The target is a tyrosine-type recombinase/integrase from an unclassified Mesorhizobium: MLPARQKLTRGHHAAVGYKELPAIIKRLRAAAGVSARAVEFAALTAARSSEVRGAVWPEIDLDAALWTVPAAKMKAARDHEVPLSERAVTILRATQQQSTSDLVFEGGRDGRPISDTAMTKALRAAGAGDATLHGLRSSFRDWAGDRPITRAM

The starting design is a 64-residue minibinder: MFEMLAFQLWLELSIIIGSPEAAQKIVNNFRKQVKEKREAGGYTIADAQREVRELLEEARKQAQ

Backbone model:
Amino acid sequence: MLPARQKLTRGHHAAVGYKELPAIIKRLRAAAGVSARAVEFAALTAARSSEVRGAVWPEIDLDAALWTVPAAKMKAARDHEVPLSERAVTILRATQQQSTSDLVFEGGRDGRPISDTAMTKALRAAGAGDATLHGLRSSFRDWAGDRPITRAM
Amino acid sequence: MFEMLAFQLWLELSIIIGSPEAAQKIVNNFRKQVKEKREAGGYTIADAQREVRELLEEARKQAQ
């Protein structure tokens, strides 16, 4: 019998335990405003804050449910493709109806993306404590590594 | 892409069911099936997205 405790995976960046994330998302979903939508989208896609804040509509294919982050925006040689869940598509469709520019998530200033600070405030207001947007990304990595059948891998 | 889709499924199922643990069991089975279908070939991200939609519909019915 193994004491199946995750003794080696408590990373330094786990500011939000992934098991808490569903409750946080539920609260974000209930909150009004572009910031809450942007944070929920970031959580669903595990994308970097800069990628979410810089997202433009040409990167989004709502019919194919696909977000393509161009290689030029990344330290990668290839475009990064992110599948979009039904909820992510719903967020984007609703956001597009109120869009005034190519930016998906607009801030309060003309032509400017939503700020990192505004997103962080929305995340914390949803009950994420001291969490950062970077810590939110760690949740996907932690979830992927914490499978119940990991010893049978 | 497929693991991200599974993560998104887990998040939504966790909310619908009210139990991240119960959601994880469903998602782990989904992950196994995806792996097998990918190894067999011909399985696309669109196929996986359709199956995710079906799983979510099933979960919503049971949570009703």

The site combines a hydrophobic patch of the target (Y18, L21, P22, I25, L44, F140 and W143) with a strand and loop around P83 and S85. The target's R29, E86 and R147 supply charges. The binder lays the first of its three helices across this surface, while helix 2 meets target W143 and helix 3 reaches target A65 and E86.

All structures and binding outcomes here are computed, not measured, and reflect a model's assessment of the interface. Each step makes one substitution in the working design, the best binder so far.

## Step 1: S14→Y

What happens when S14→Y puts a large aromatic side chain on helix 1?

The result is a poorer predicted binder, so serine stays. Tyrosine rests against target P22 just as serine does, but binder L11 loses its contact with target L44, and binder Q24 stops packing against target W143. The added bulk may disturb how the binder sits.

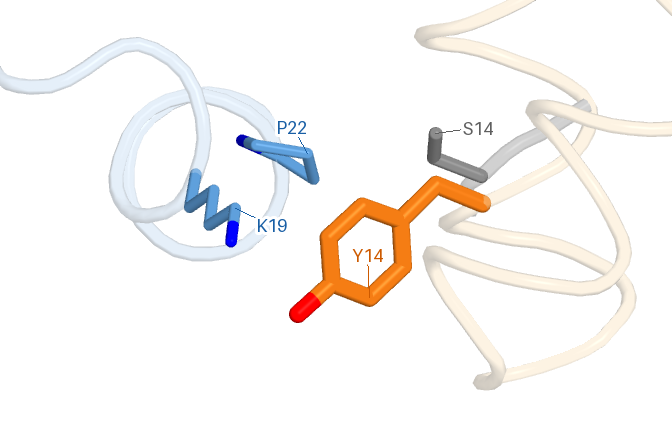
S14→Y beside target K19 and P22, with the old side chain in gray, the new one in orange and target residues in blue. These views use one predicted model apiece and draw its polar contacts as dashes; the text follows the consensus of the predictions, so the two can differ.

## Step 2: L11→M

How does the design respond to L11→M, a swap between hydrophobic residues in helix 1?

Predicted binding is about the same, and leucine is retained. The flexible methionine keeps leucine's contacts with target L21, I25 and L44 but gives up P22. This patch seems to tolerate some change in the shape of a nonpolar side chain.

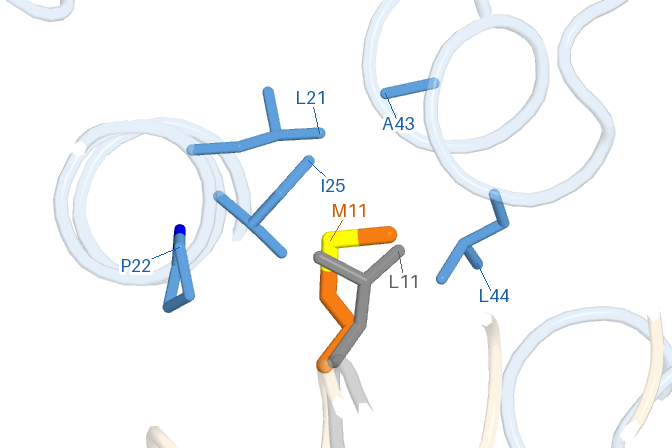
L11→M among target L21, P22, I25 and L44.

## Step 3: K32→E

Does reversing a charge on helix 2 with K32→E matter?

By the model, the variant is about as likely to bind, and the working design keeps lysine. Neither side chain makes lasting contact with the target, which probably explains why the sign of the charge counts for little.

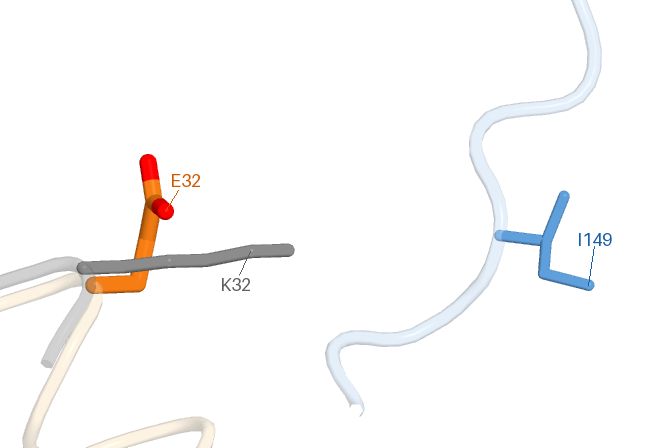
K32→E, shown with target I149.

## Step 4: L56→N

What comes of L56→N, which trades a hydrophobic side chain on helix 3 for a polar amide?

The modelled interface improves, and N56 enters the working design. Both residues only graze target E86. Elsewhere, binder Q8 gains a hydrogen bond to target S85, but that bond also appears in steps 1 and 2 without any improvement. The contacts leave this gain unexplained.

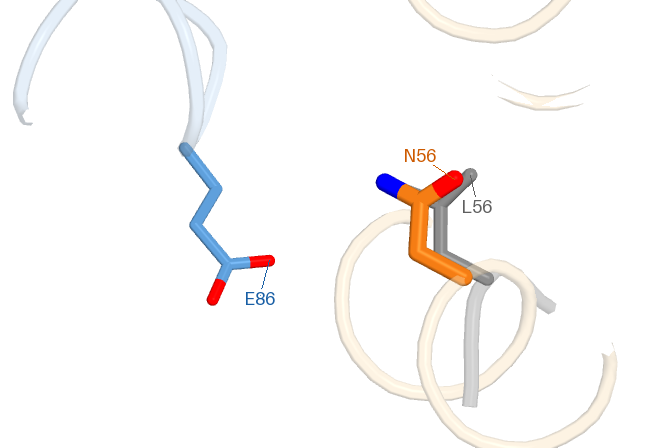
L56→N near target E86.

## Step 5: Q49→R

With N56 in place, what does Q49→R on helix 3 do?

It leaves predicted binding essentially level, so glutamine remains. Arginine preserves the hydrogen bond to the backbone of target A65, packs against that residue and also bonds to the backbone of target L84. Meanwhile, binder Q8 loses its packing with target L44 and its bond to the S85 side chain. The gains and losses may cancel.

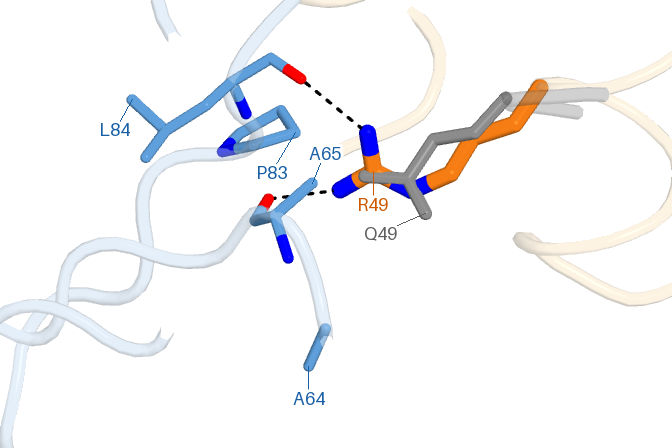
Q49→R with target A64, A65, P83 and L84.

## Step 6: M1→F

How does M1→F, in the loop at the binder's N-terminus, fare?

This variant is a far poorer predicted binder and is set aside. Phenylalanine touches target E81 and P83, as methionine does, and adds L66, so the contacts do not account for the large drop. One possibility is that a flexible chain fits against these strands more easily than a rigid ring.

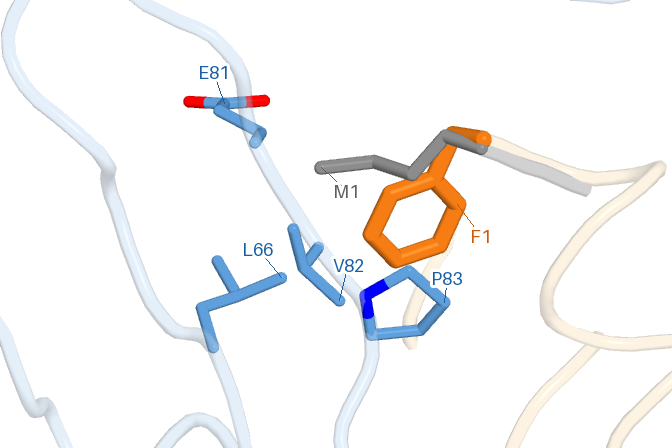
M1→F alongside target L66, E81, V82 and P83.

## Step 7: E3→M

What is the effect of removing a charge early in helix 1 with E3→M?

The model finds binding about as likely as before, and glutamate stays. Glutamate only brushes target F140, W143 and A144, whereas methionine settles against them. A nonpolar side chain is a reasonable match for these residues, yet the closer contact brings no clear predicted benefit.

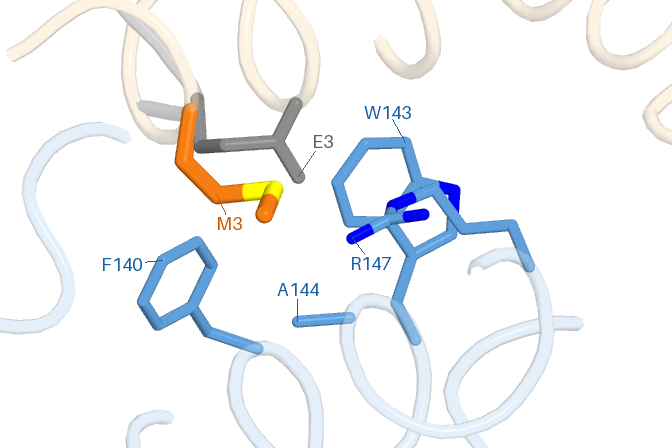
E3→M near target F140, W143, A144 and R147.

## Step 8: L5→D

What follows when L5→D places a short, acidic side chain in helix 1?

The modelled interface deteriorates, so leucine is kept. Both residues contact target P83, but binder Q8 loses its hydrogen bond to the side chain of target S85. Leucine's shape and nonpolar surface probably suit the proline ring better than a carboxylate, which is costly to shield from water.

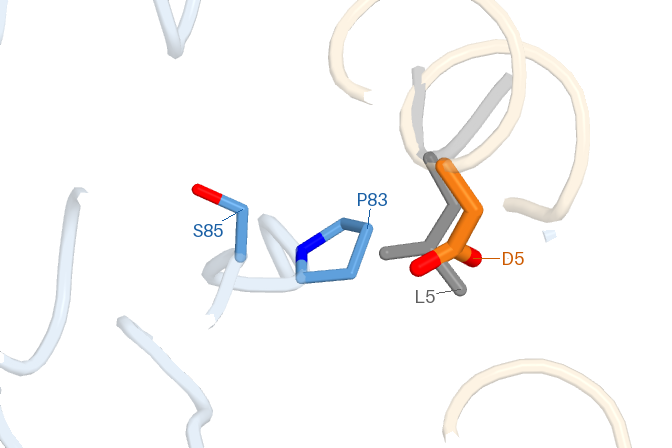
L5→D beside target P83 and S85.

## Step 9: F7→Q

How does exchanging a ring for an amide in helix 1, F7→Q, affect the design?

It becomes far less likely to bind, by the model, and the substitution is dropped. Phenylalanine lies against target S139, F140 and W143, and glutamine keeps only F140 and W143. Binder M4 also loses target T45 and F140, and binder Q24 no longer packs against target W143. A large, mostly nonpolar residue here may support the surrounding packing as well as its own.

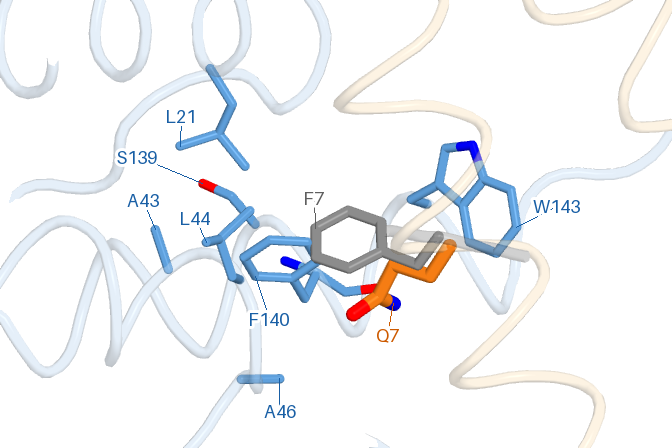
F7→Q amid target L21, L44, S139, F140 and W143.

## Step 10: E3→Y

Back at position 3 of helix 1, what does E3→Y bring?

Predicted binding hardly moves, and the working design still carries glutamate. Where glutamate makes only glancing contact, tyrosine packs against target A144 and hydrogen-bonds to its backbone and to target D146. However, binder Q24 and R31 both lose their packing with target W143, which may offset the new bonds.

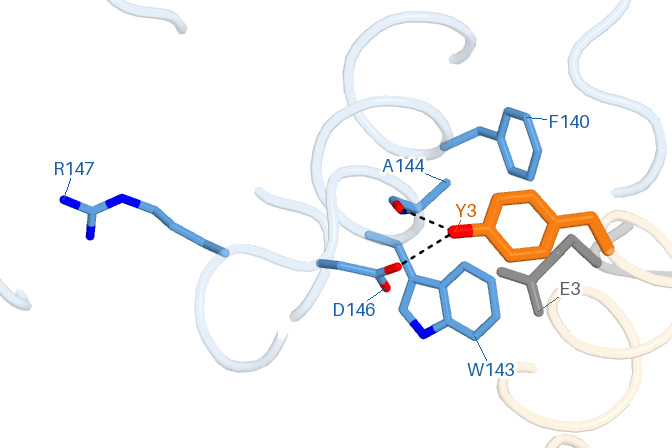
E3→Y with target F140, W143, A144 and D146.

## Step 11: R60→N

Does R60→N, which removes a positive charge near the end of helix 3, change the prediction?

The variant is a comparable predicted binder and is not carried forward. Arginine forms a salt bridge with target E86, while the shorter asparagine has no persistent partner on the target. The bridge appears to contribute little, as is common for ion pairs exposed to water.

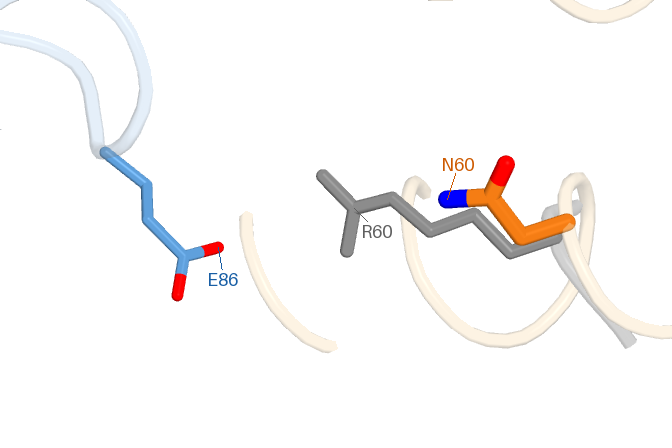
R60→N, shown with target E86.

## Step 12: F7→V

What happens when F7→V puts a small, branched hydrophobic residue in helix 1?

Binding becomes less likely in the model, so phenylalanine stays. Valine touches target F140 and W143 but not S139. Binder L11 picks up target F140 as binder M4 loses it, and binder Q8 gives up packing with target L44 and its bond to the S85 side chain. Being nonpolar seems insufficient without the size to fill this space, and valine is also less suited to helices.

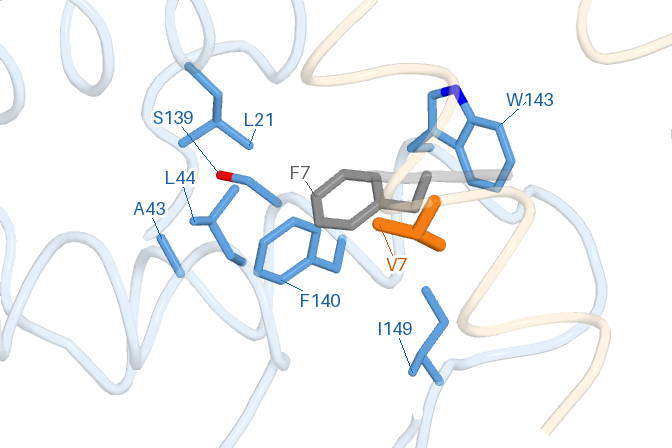
F7→V among target L21, L44, S139, F140 and W143.

## Step 13: I45→L

How much difference does I45→L make by moving a side-chain branch in helix 3?

The modelled interface holds roughly steady, and isoleucine is retained. Isoleucine sits against target P83, whereas leucine leaves it and only skims target L66. The lost contact may be dispensable because binder M1, M4 and L5 also cover that proline.

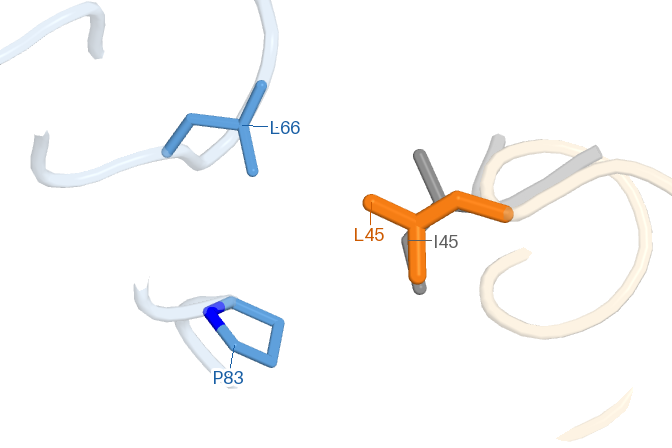
I45→L near target L66 and P83.

## Step 14: L5→F

What results from L5→F, an aromatic replacement in helix 1?

The design is a poorer predicted binder, and leucine keeps its place. Phenylalanine still meets target P83, binder F7 gains contact with target L21, and binder Q49 bonds to the backbone of target A64. These additions do not explain the decline. Together with the aspartate result, it suggests that position 5 favors leucine's size and shape as well as its hydrophobicity.

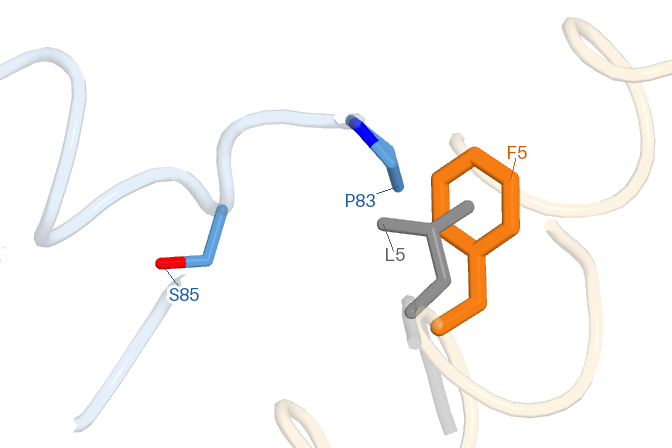
L5→F next to target P83 and S85.

## Step 15: S14→I

How does helix 1 take to S14→I, which replaces a hydroxyl with a branched hydrocarbon?

The modelled interface deteriorates, leaving serine in the working design. Contact with target P22 persists, and binder E3 and R31 gain packing with target F140 and R147, respectively. But binder L11 loses target L44, binder I15 loses target K26, and binder Q24 loses its hydrogen bond to target W143. Tyrosine costs the same L11 contact, suggesting that a small residue at 14 lets the helix lie close.

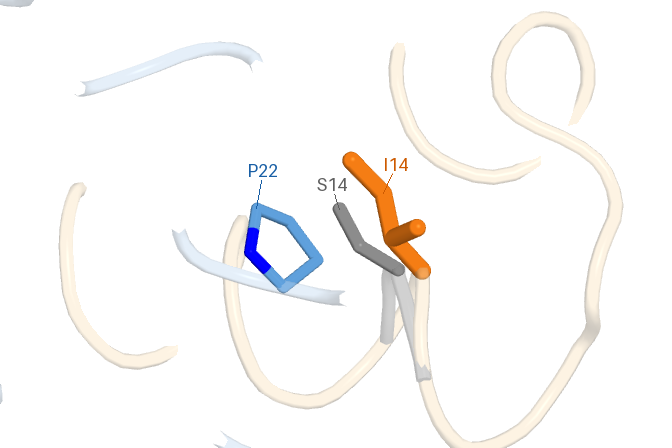
S14→I beside target P22.

## Step 16: F7→W

What does F7→W do by exchanging the phenyl ring in helix 1 for an indole?

It gives a better predicted binder, and W7 joins N56 in the working design. Tryptophan keeps the contacts with target S139, F140 and W143, extends to Y18 and L21, and hydrogen-bonds to the target backbone at A43 and L44. Binder R31 also gains packing with target R147. The larger ring system probably fills the pocket more completely, while its NH offers a donor that phenylalanine lacks.

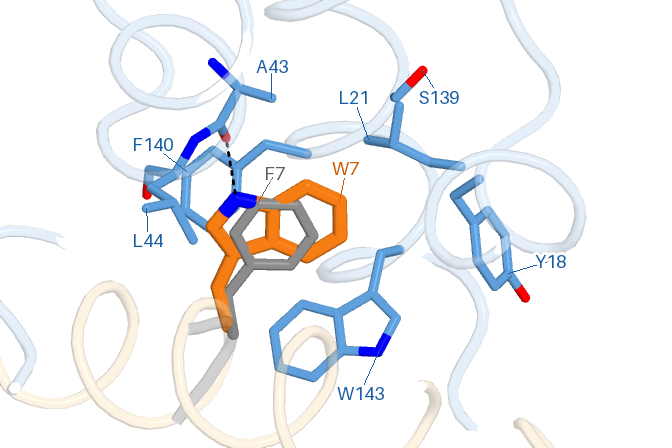
F7→W surrounded by target Y18, L21, A43, L44, S139, F140 and W143.

## Step 17: W10→Y

One turn further along helix 1, what is the effect of W10→Y?

The likelihood of binding is much the same, by the model, so W10 remains. Tyrosine keeps tryptophan's packing with target Y18 and W143, loses P22 and adds a hydrogen bond to the Y18 backbone. Binder P20 also comes into contact with target K19. Either aromatic residue seems able to serve here.

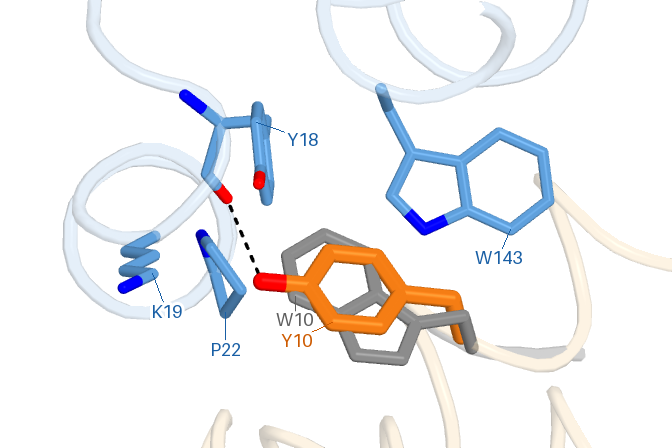
W10→Y with target Y18, K19, P22 and W143.

## Step 18: W7→Y

And how does the same exchange play out at position 7 of helix 1, W7→Y?

The variant is a poorer predicted binder than the working design, which keeps tryptophan. Tyrosine holds on to target F140 and W143 but loses Y18, L21, S139 and the backbone bonds to A43 and L44. Binder R31 also parts from target R147, losing packing along with a like-charge pairing. Tyrosine can donate a hydrogen bond, but it apparently matches neither the indole's breadth nor the placement of its donor.

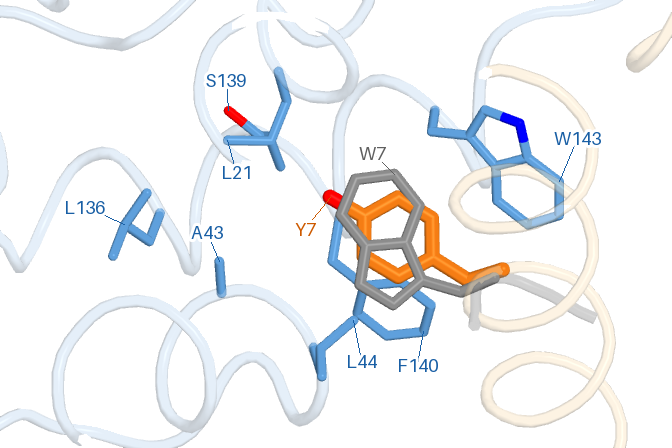
W7→Y among target L21, A43, L44, S139, F140 and W143.

## The final design and its interface

The best design overall carries F7→W and L56→N: MFEMLAWQLWLELSIIIGSPEAAQKIVNNFRKQVKEKREAGGYTIADAQREVRELNEEARKQAQ

It is a far better predicted binder than the starting design, and the model is confident in its interface.

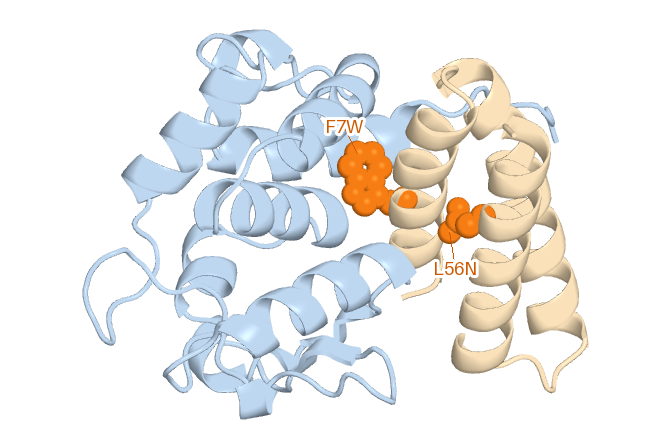
The whole final complex, with the target in pale blue, the binder in pale orange and the substituted W7 and N56 side chains as orange spheres.

The predictions favor an interface built on binder helix 1, with tryptophan at position 7 filling the hydrophobic pocket and bonding to the target backbone at A43 and L44. Nearby, binder position 10 accepts tryptophan or tyrosine, and position 11 leucine or methionine. Against target P83, the model prefers methionine at binder position 1 and leucine at 5, and against target P22 a small serine at 14. It also favors asparagine over leucine at 56, for no evident structural reason.

Binder M4 packs against target T45, P83 and F140, binder Q8 bonds to the target backbone at L44, P83 and S85, and binder E12 pairs with target R29. These positions are never substituted, so their importance is inferred from the structure alone.

The changes to avoid, by these predictions, are smaller residues at binder position 7 (especially glutamine), phenylalanine at 1, aspartate or phenylalanine at 5, and bulky residues at 14. The substitutions tried at 3, 32, 45, 49 and 60 make little difference, even where they add contacts. The model appears to reward a close fit of helix 1 more than extra interactions around its edges.